User: Which surface does this antibody Fv cover on its target, a PhoU domain-containing protein from a marine sediment metagenome?

Target: MAGNTRGKLKEHLEGIHRNFDWVLDHVSKSLTLIDDKKPDLSEALLSLGQAVEELDKLTKEIYLKI

Starting antibody: VH: QVQLVQSGAEVKKPGSSVKVSCKASGYGFSVYVTSWVRQAPGQGLEWIGGILEKRGIVNYNAKFQGRVTITVDKSTTTAYMELSSLRSEDTAVYFCARDLKAATPSDLDVWGQGTTVTVSS VL: DIQMTQSPSSLSASVGDRVTITCKASQSIDMDLAWYQQKPGKAPKFLISAIAFLASGVPDRFSGSGSGTDFTLTISSLQPEDFATYFCQQYDSLPLTFGQGTKLEIK

Predicted structure:
Amino acid sequence: MAGNTRGKLKEHLEGIHRNFDWVLDHVSKSLTLIDDKKPDLSEALLSLGQAVEELDKLTKEIYLKI
Amino acid sequence: QVQLVQSGAEVKKPGSSVKVSCKASGYGFSVYVTSWVRQAPGQGLEWIGGILEKRGIVNYNAKFQGRVTITVDKSTTTAYMELSSLRSEDTAVYFCARDLKAATPSDLDVWGQGTTVTVSS
Amino acid sequence: DIQMTQSPSSLSASVGDRVTITCKASQSIDMDLAWYQQKPGKAPKFLISAIAFLASGVPDRFSGSGSGTDFTLTISSLQPEDFATYFCQQYDSLPLTFGQGTKLEIK
Repeated sequence: MAGNTRGKLKEHLEGIHRNFDWVLDHVSKSLTLIDDKKPDLSEALLSLGQAVEELDKLTKEIYLKI
Repeated sequence: QVQLVQSGAEVKKPGSSVKVSCKASGYGFSVYVTSWVRQAPGQGLEWIGGILEKRGIVNYNAKFQGRVTITVDKSTTTAYMELSSLRSEDTAVYFCARDLKAATPSDLDVWGQGTTVTVSS
Repeated sequence: DIQMTQSPSSLSASVGDRVTITCKASQSIDMDLAWYQQKPGKAPKFLISAIAFLASGVPDRFSGSGSGTDFTLTISSLQPEDFATYFCQQYDSLPLTFGQGTKLEIK
């Protein structure tokens, strides 16, 4: 893979990772707002956060192979 | 601003207990793991345990199991670590730290300032 | 428990030098490797997760690499503020374990 292309791919994967961090930040803030008031919604948001963490792990795996 | 502020230095006698507090602010305290790590003088870092309040999960390093209790007070967003039956080799700086991952103890992205515990007769 | 062994235990270097610190795990830890910087009297500072992902605000002169059991932290052009002790840490399994540290001193 050409050096400029590899470098650009790495930049985009870094961006994907930052976007997932931002998503997780919003999930955390939403859980804080709900507190103990809506346990079903809290569980759904925790599950969403876990799914995003798994996608971010895949992002990091791809990044390390480029 | 994400911040962990710990209680002050403690001097203890062998056989007694110490309870260190860690006040969290600026984030969803109950949905992140809070870990405790210690560092004896001139030594490396040793993980003691961690707690995820939202799921009711506490994990301890087996080395400390039976002597350590990690708890939280959700209303004050404060974690506590209590170590009993203190010995001179428990002399260390005790840190609390936030886990970057929300599910299990992992990498530790925010650290408290440390609490010096000195155990001497 | 997974043992983390760092080398060297200490090294001396000059500003502008390229520095490499290694960390070896007693078994494969996948990509679950973090690096920390610690200055005397201070808490550790988070530098890198997942072998190579820089934490927010960490200068790009820091880089990490490795796989499986063998990992490196590289500082490409050493700055005065980089003189500190560096720790690796695995988070593949509990208990979390740290390397014994590498003290980086000014020459």

Expert: It covers a mostly helical surface. The heavy chain (HC) meets target Leu31 and Leu46 and the acidic Asp36, Glu43 and Glu53. The light chain (LC) lies over target Lys57, Lys60, Tyr63 and Leu64.

All structures and binding effects here are computed, not measured. Numbering is sequential along each chain, and antibody residues carry HC or LC.

User: What do HC Val31Trp and LC Met31Ile do?

Expert: They give a large predicted gain, and both enter the parent sequence, the base for subsequent steps. HC Val31 touches only target Leu31, whereas the broad tryptophan also reaches Ser42 and Leu46. LC Ile31 keeps methionine's partners. Added hydrophobic coverage may help, but the two replacements cannot be separated here.

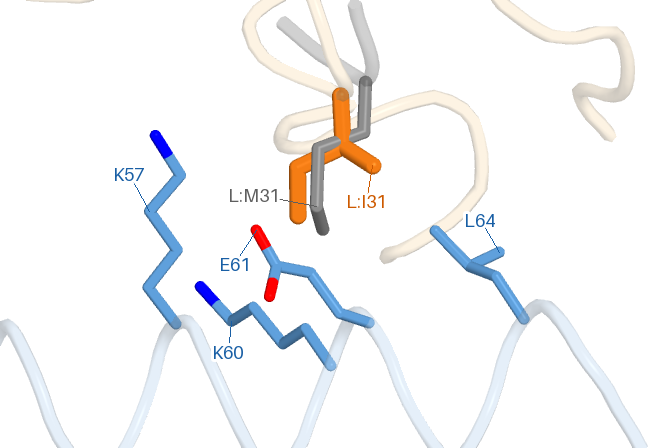
LC Met31Ile beside target Lys57, Lys60, Glu61 and Leu64, with the old side chain gray, the new orange and the target blue. The close-ups each come from a single predicted structure, whose polar contacts are dashed; the text goes by what most predictions agree on, which may be fewer bonds.

User: And HC Trp31Ile with LC Ala52Trp?

Expert: The predicted loss is large. LC Ala52 only grazes target Leu64, and tryptophan might not fit there, while HC 31 gives up its ring. The complex cannot be modelled reliably, so the cause stays open.

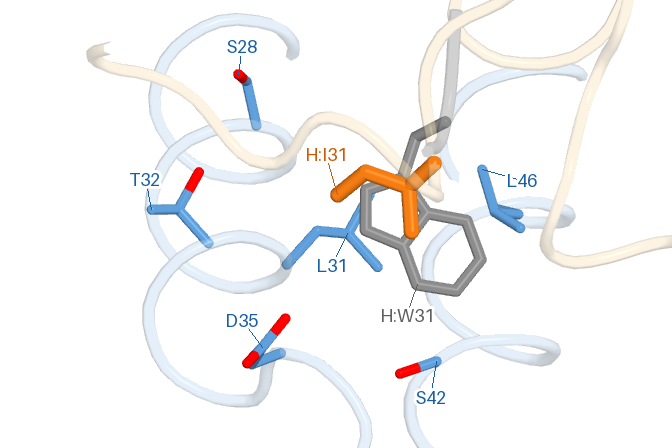
HC Trp31Ile with target Leu31, Ser42 and Leu46.

User: What about HC Trp31Asn with HC Lys101Ala?

Expert: That step brings a predicted loss. Asparagine hydrogen-bonds to target Ser28 and Thr32 but misses Ser42 and Leu46, and alanine hardly reaches target Glu53, where lysine rested. The new bonds apparently cannot offset the reduced packing.

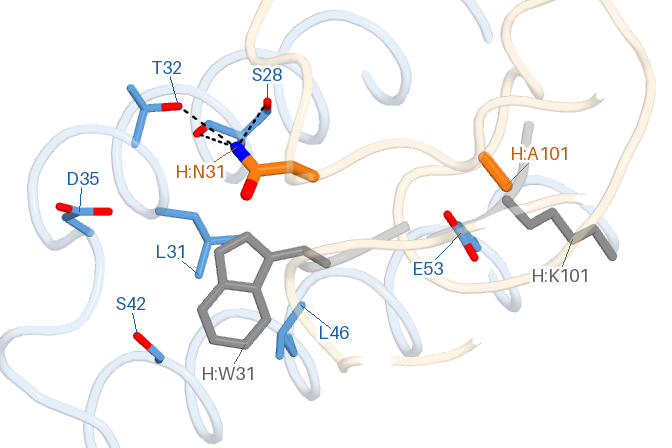
HC Trp31Asn and HC Lys101Ala near target Ser28, Thr32 and Glu53.

User: HC Trp31Val with HC Arg55Tyr?

Expert: A large predicted loss follows. Valine retains only target Leu31. Tyrosine still lies against target Leu46, but lacks arginine's salt bridge to Glu43 and hydrogen bond to Gln50.

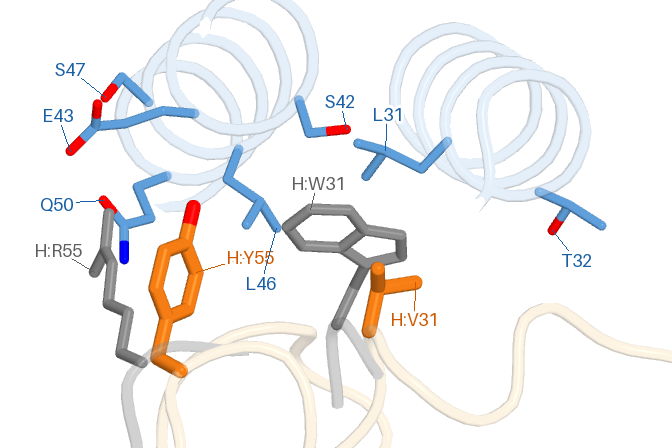
HC Trp31Val and HC Arg55Tyr near target Leu31, Glu43 and Leu46.

User: And HC Trp31Val with HC Arg55Lys?

Expert: This is a predicted loss, though a smaller one. Valine touches target Ser28 and Leu31, and lysine keeps only Leu46. Since both steps share the valine, lysine seems better suited than tyrosine, perhaps because its charge complements this acidic region.

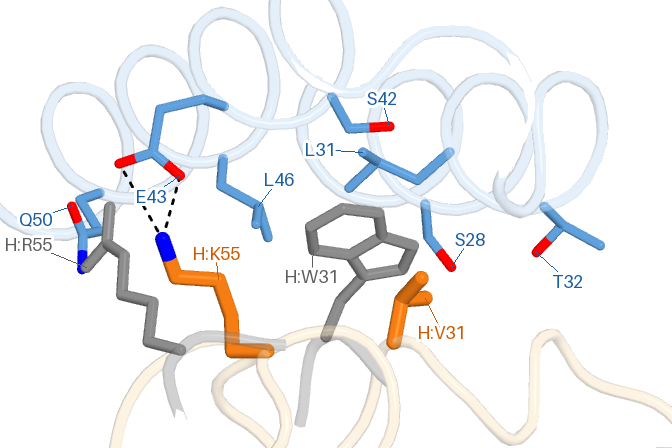
HC Trp31Val and HC Arg55Lys near target Ser28, Leu31, Glu43 and Leu46.

User: What does HC Ala102Leu do?

Expert: Alone, it yields a large predicted gain and joins the parent sequence. This CDR-H3 residue keeps its backbone hydrogen bond to target Glu53, adds another to Gln50, and now nestles against Gly49 and Glu53. Leucine probably fills the hollow that glycine leaves on the helix.

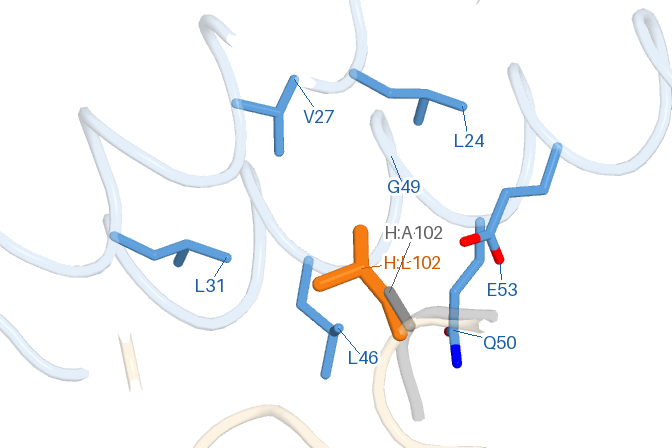
HC Ala102Leu near target Gly49, Gln50 and Glu53.

User: And HC Trp31Thr?

Expert: The prediction is essentially unchanged, and the parent sequence keeps tryptophan. Threonine touches only target Leu31, but HC Lys54 takes up Ser42 and Leu46, which may compensate. The large ring is therefore dispensable in this background.

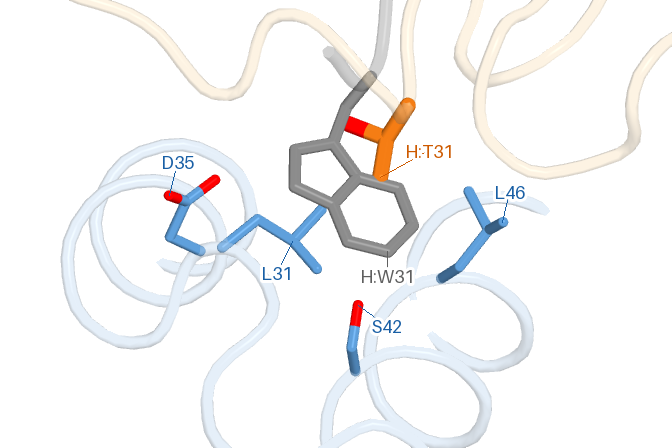
HC Trp31Thr near target Leu31, Ser42 and Leu46.

User: How about HC Lys101Gly with HC Thr104Val?

Expert: Together they cause a large predicted loss. Glycine gives up most contact with target Glu53, while HC 104 only skims Gln50 either way. HC Leu102 also loses its backbone bond to target Gln50, suggesting a disturbed loop.

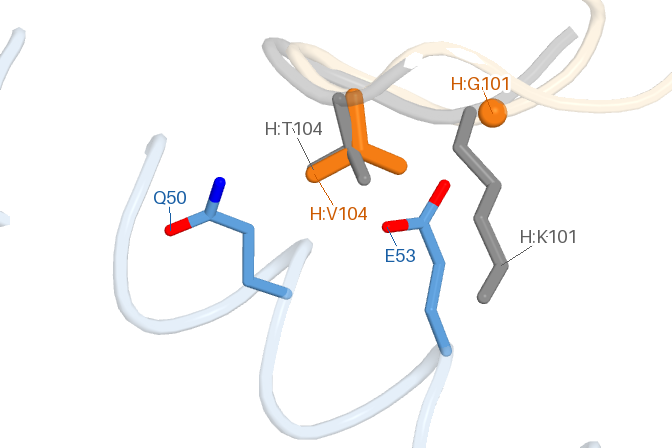
HC Lys101Gly and HC Thr104Val near target Gln50 and Glu53.

User: HC Gly28Ala with HC Leu100Lys?

Expert: The pair gives a predicted gain, and both are carried forward. Alanine preserves the backbone bond to target Thr32 and adds packing against Leu31, a plausible benefit. HC 100, previously without a stable partner, now puts a positive charge near target Lys60. That looks unfavorable, but neither replacement is seen alone.

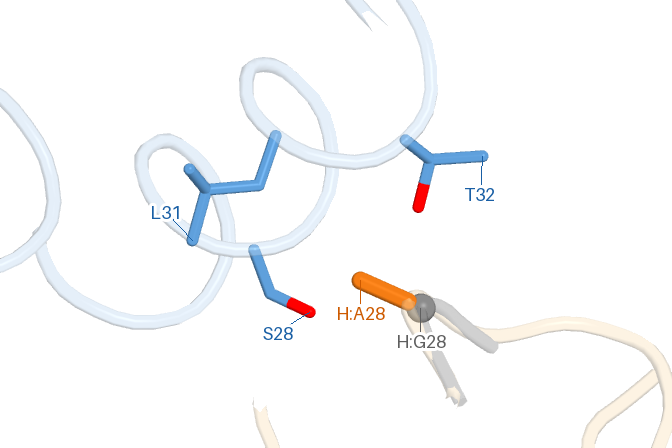
HC Gly28Ala near target Ser28, Leu31 and Thr32.

User: What happens with LC Ile51Arg?

Expert: It produces a large predicted loss. Arginine keeps isoleucine's contact with target Leu64 and also reaches Lys60. A positive group probably sits poorly between a leucine and a lysine, despite touching more of the target.

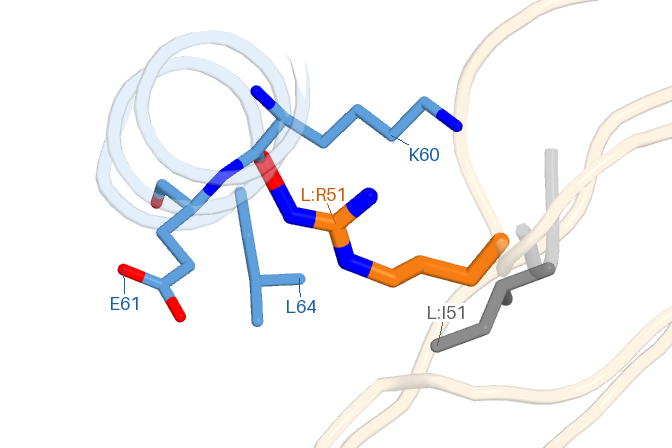
LC Ile51Arg near target Lys60, Glu61 and Leu64.

User: And HC Tyr27His with HC Trp31Pro?

Expert: The result is a large predicted loss. Histidine loses tyrosine's faint contact with target Thr32. Proline meets target Ser28 and Leu31 but leaves Ser42, Glu43 and Leu46. HC Ala28 loses both its contacts too, so CDR-H1 may be reshaped.

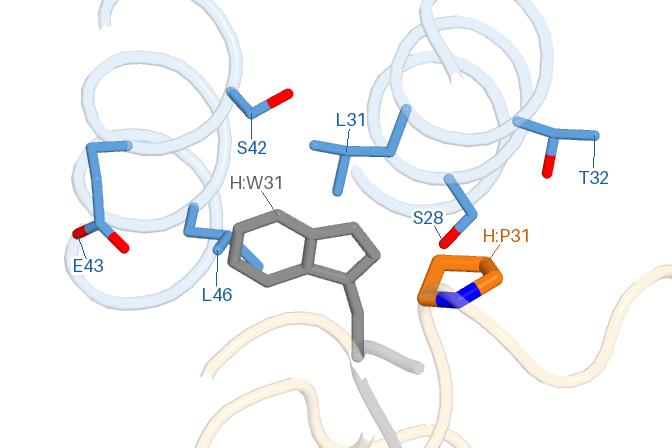
HC Trp31Pro near target Ser28, Leu31, Ser42 and Leu46.

User: LC Asp30Phe with LC Phe53Tyr?

Expert: Here too the predicted loss is large, and the antibody shifts on the target. LC Phe30 forfeits the salt bridge to target Lys57 and occupies His17, Lys60 and Tyr63, formerly covered by LC Phe53. LC Tyr53 moves to target Trp22. The two rings may compete for one patch.

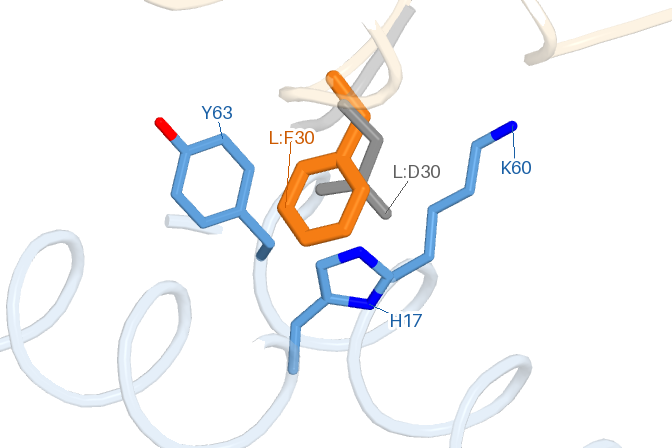
LC Asp30Phe near target His17, Lys60 and Tyr63, with the old binder overlaid on the new pose.

User: What does LC Asp32Gln do?

Expert: Predicted binding holds level, and aspartate stays. Its salt bridge to target Lys57 becomes a glancing contact, perhaps tolerated because LC Asp30 also pairs with that lysine.

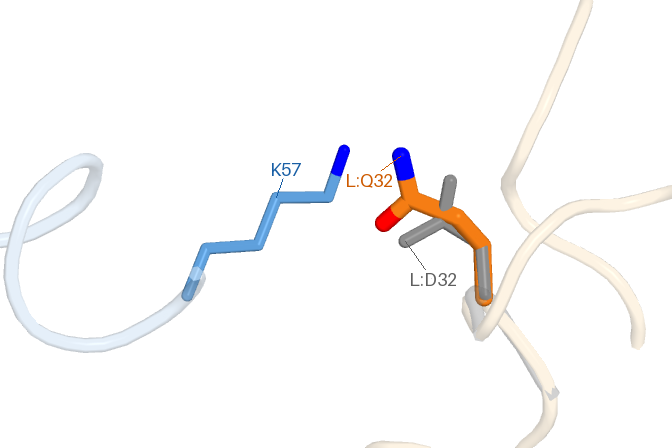
LC Asp32Gln near target Lys57.

User: And HC Arg55Lys by itself?

Expert: It is neutral in the prediction, so arginine remains. Here either residue forms the salt bridge to target Glu43. This hints that valine drove the earlier paired loss, although the parent sequence differs.

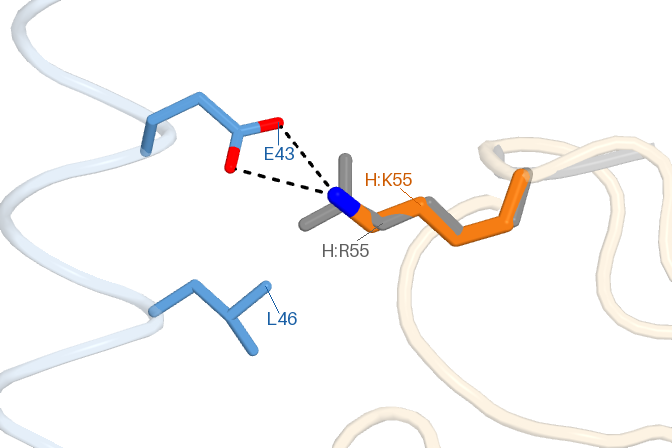
HC Arg55Lys near target Glu43 and Leu46.

User: LC Asp32Asn with LC Ala52Gln?

Expert: They bring a predicted loss. Asparagine drops the salt bridge to target Lys57. Glutamine extends onto target Tyr63 and Leu64, while LC Phe53 loses Leu64. Since that bridge appears expendable, crowding at LC 52 is the likelier cause.

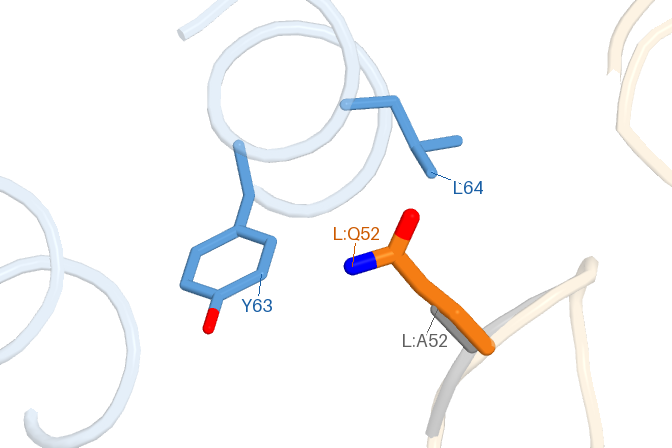
LC Ala52Gln near target Tyr63 and Leu64.

User: And HC Tyr27Phe with HC Ala103Ser?

Expert: No appreciable change is predicted, and neither is kept. Each alters just a hydroxyl: HC 27 still brushes target Thr32, and HC 103 still rests on Leu46, although HC Leu102 loses that contact.

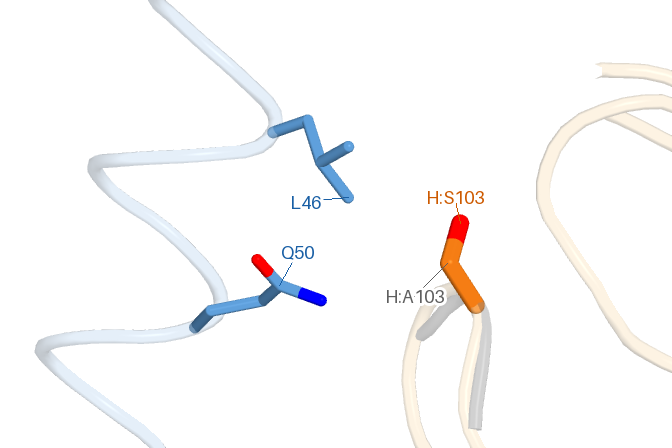
HC Ala103Ser near target Leu46 and Gln50.

User: Which variant ranks highest, and what does this target want?

Expert: The best carries HC Gly28Ala, Val31Trp, Leu100Lys and Ala102Leu, plus LC Met31Ile. It shows a large predicted gain over the start, with a confidently modelled interface.

Its sequence: VH: QVQLVQSGAEVKKPGSSVKVSCKASGYAFSWYVTSWVRQAPGQGLEWIGGILEKRGIVNYNAKFQGRVTITVDKSTTTAYMELSSLRSEDTAVYFCARDKKLATPSDLDVWGQGTTVTVSS VL: DIQMTQSPSSLSASVGDRVTITCKASQSIDIDLAWYQQKPGKAPKFLISAIAFLASGVPDRFSGSGSGTDFTLTISSLQPEDFATYFCQQYDSLPLTFGQGTKLEIK

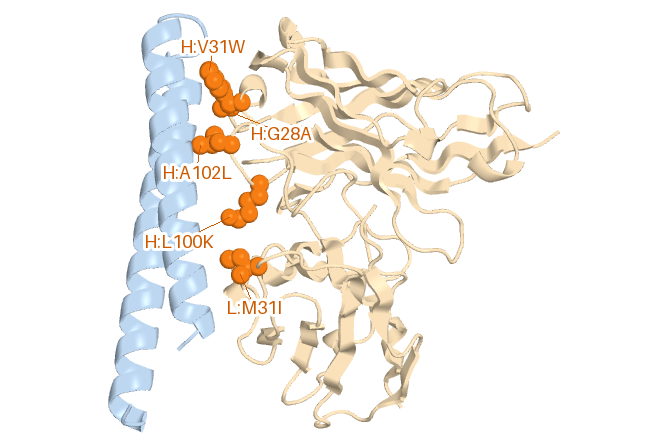
The final complex, with the target pale blue, the binder pale orange and replaced side chains as orange spheres.

The predictions favor hydrophobic packing around target Leu31, Leu46 and Gly49, with the clearest support for leucine at HC 102. Alanine at HC 28 and tryptophan at HC 31 suit this patch, though threonine matches tryptophan with HC Leu102 present. Around target Tyr63 and Leu64, they favor nonpolar LC Ile51, aromatic LC Phe53 and a small residue at LC 52.

They also favor keeping a positive charge at HC 55 for target Glu43, HC Lys101 against target Glu53, and LC Asp30 opposite target Lys57. They argue against arginine at LC 51 and, from paired replacements only, against proline at HC 31, tyrosine at HC 55, glycine at HC 101 and phenylalanine at LC 30.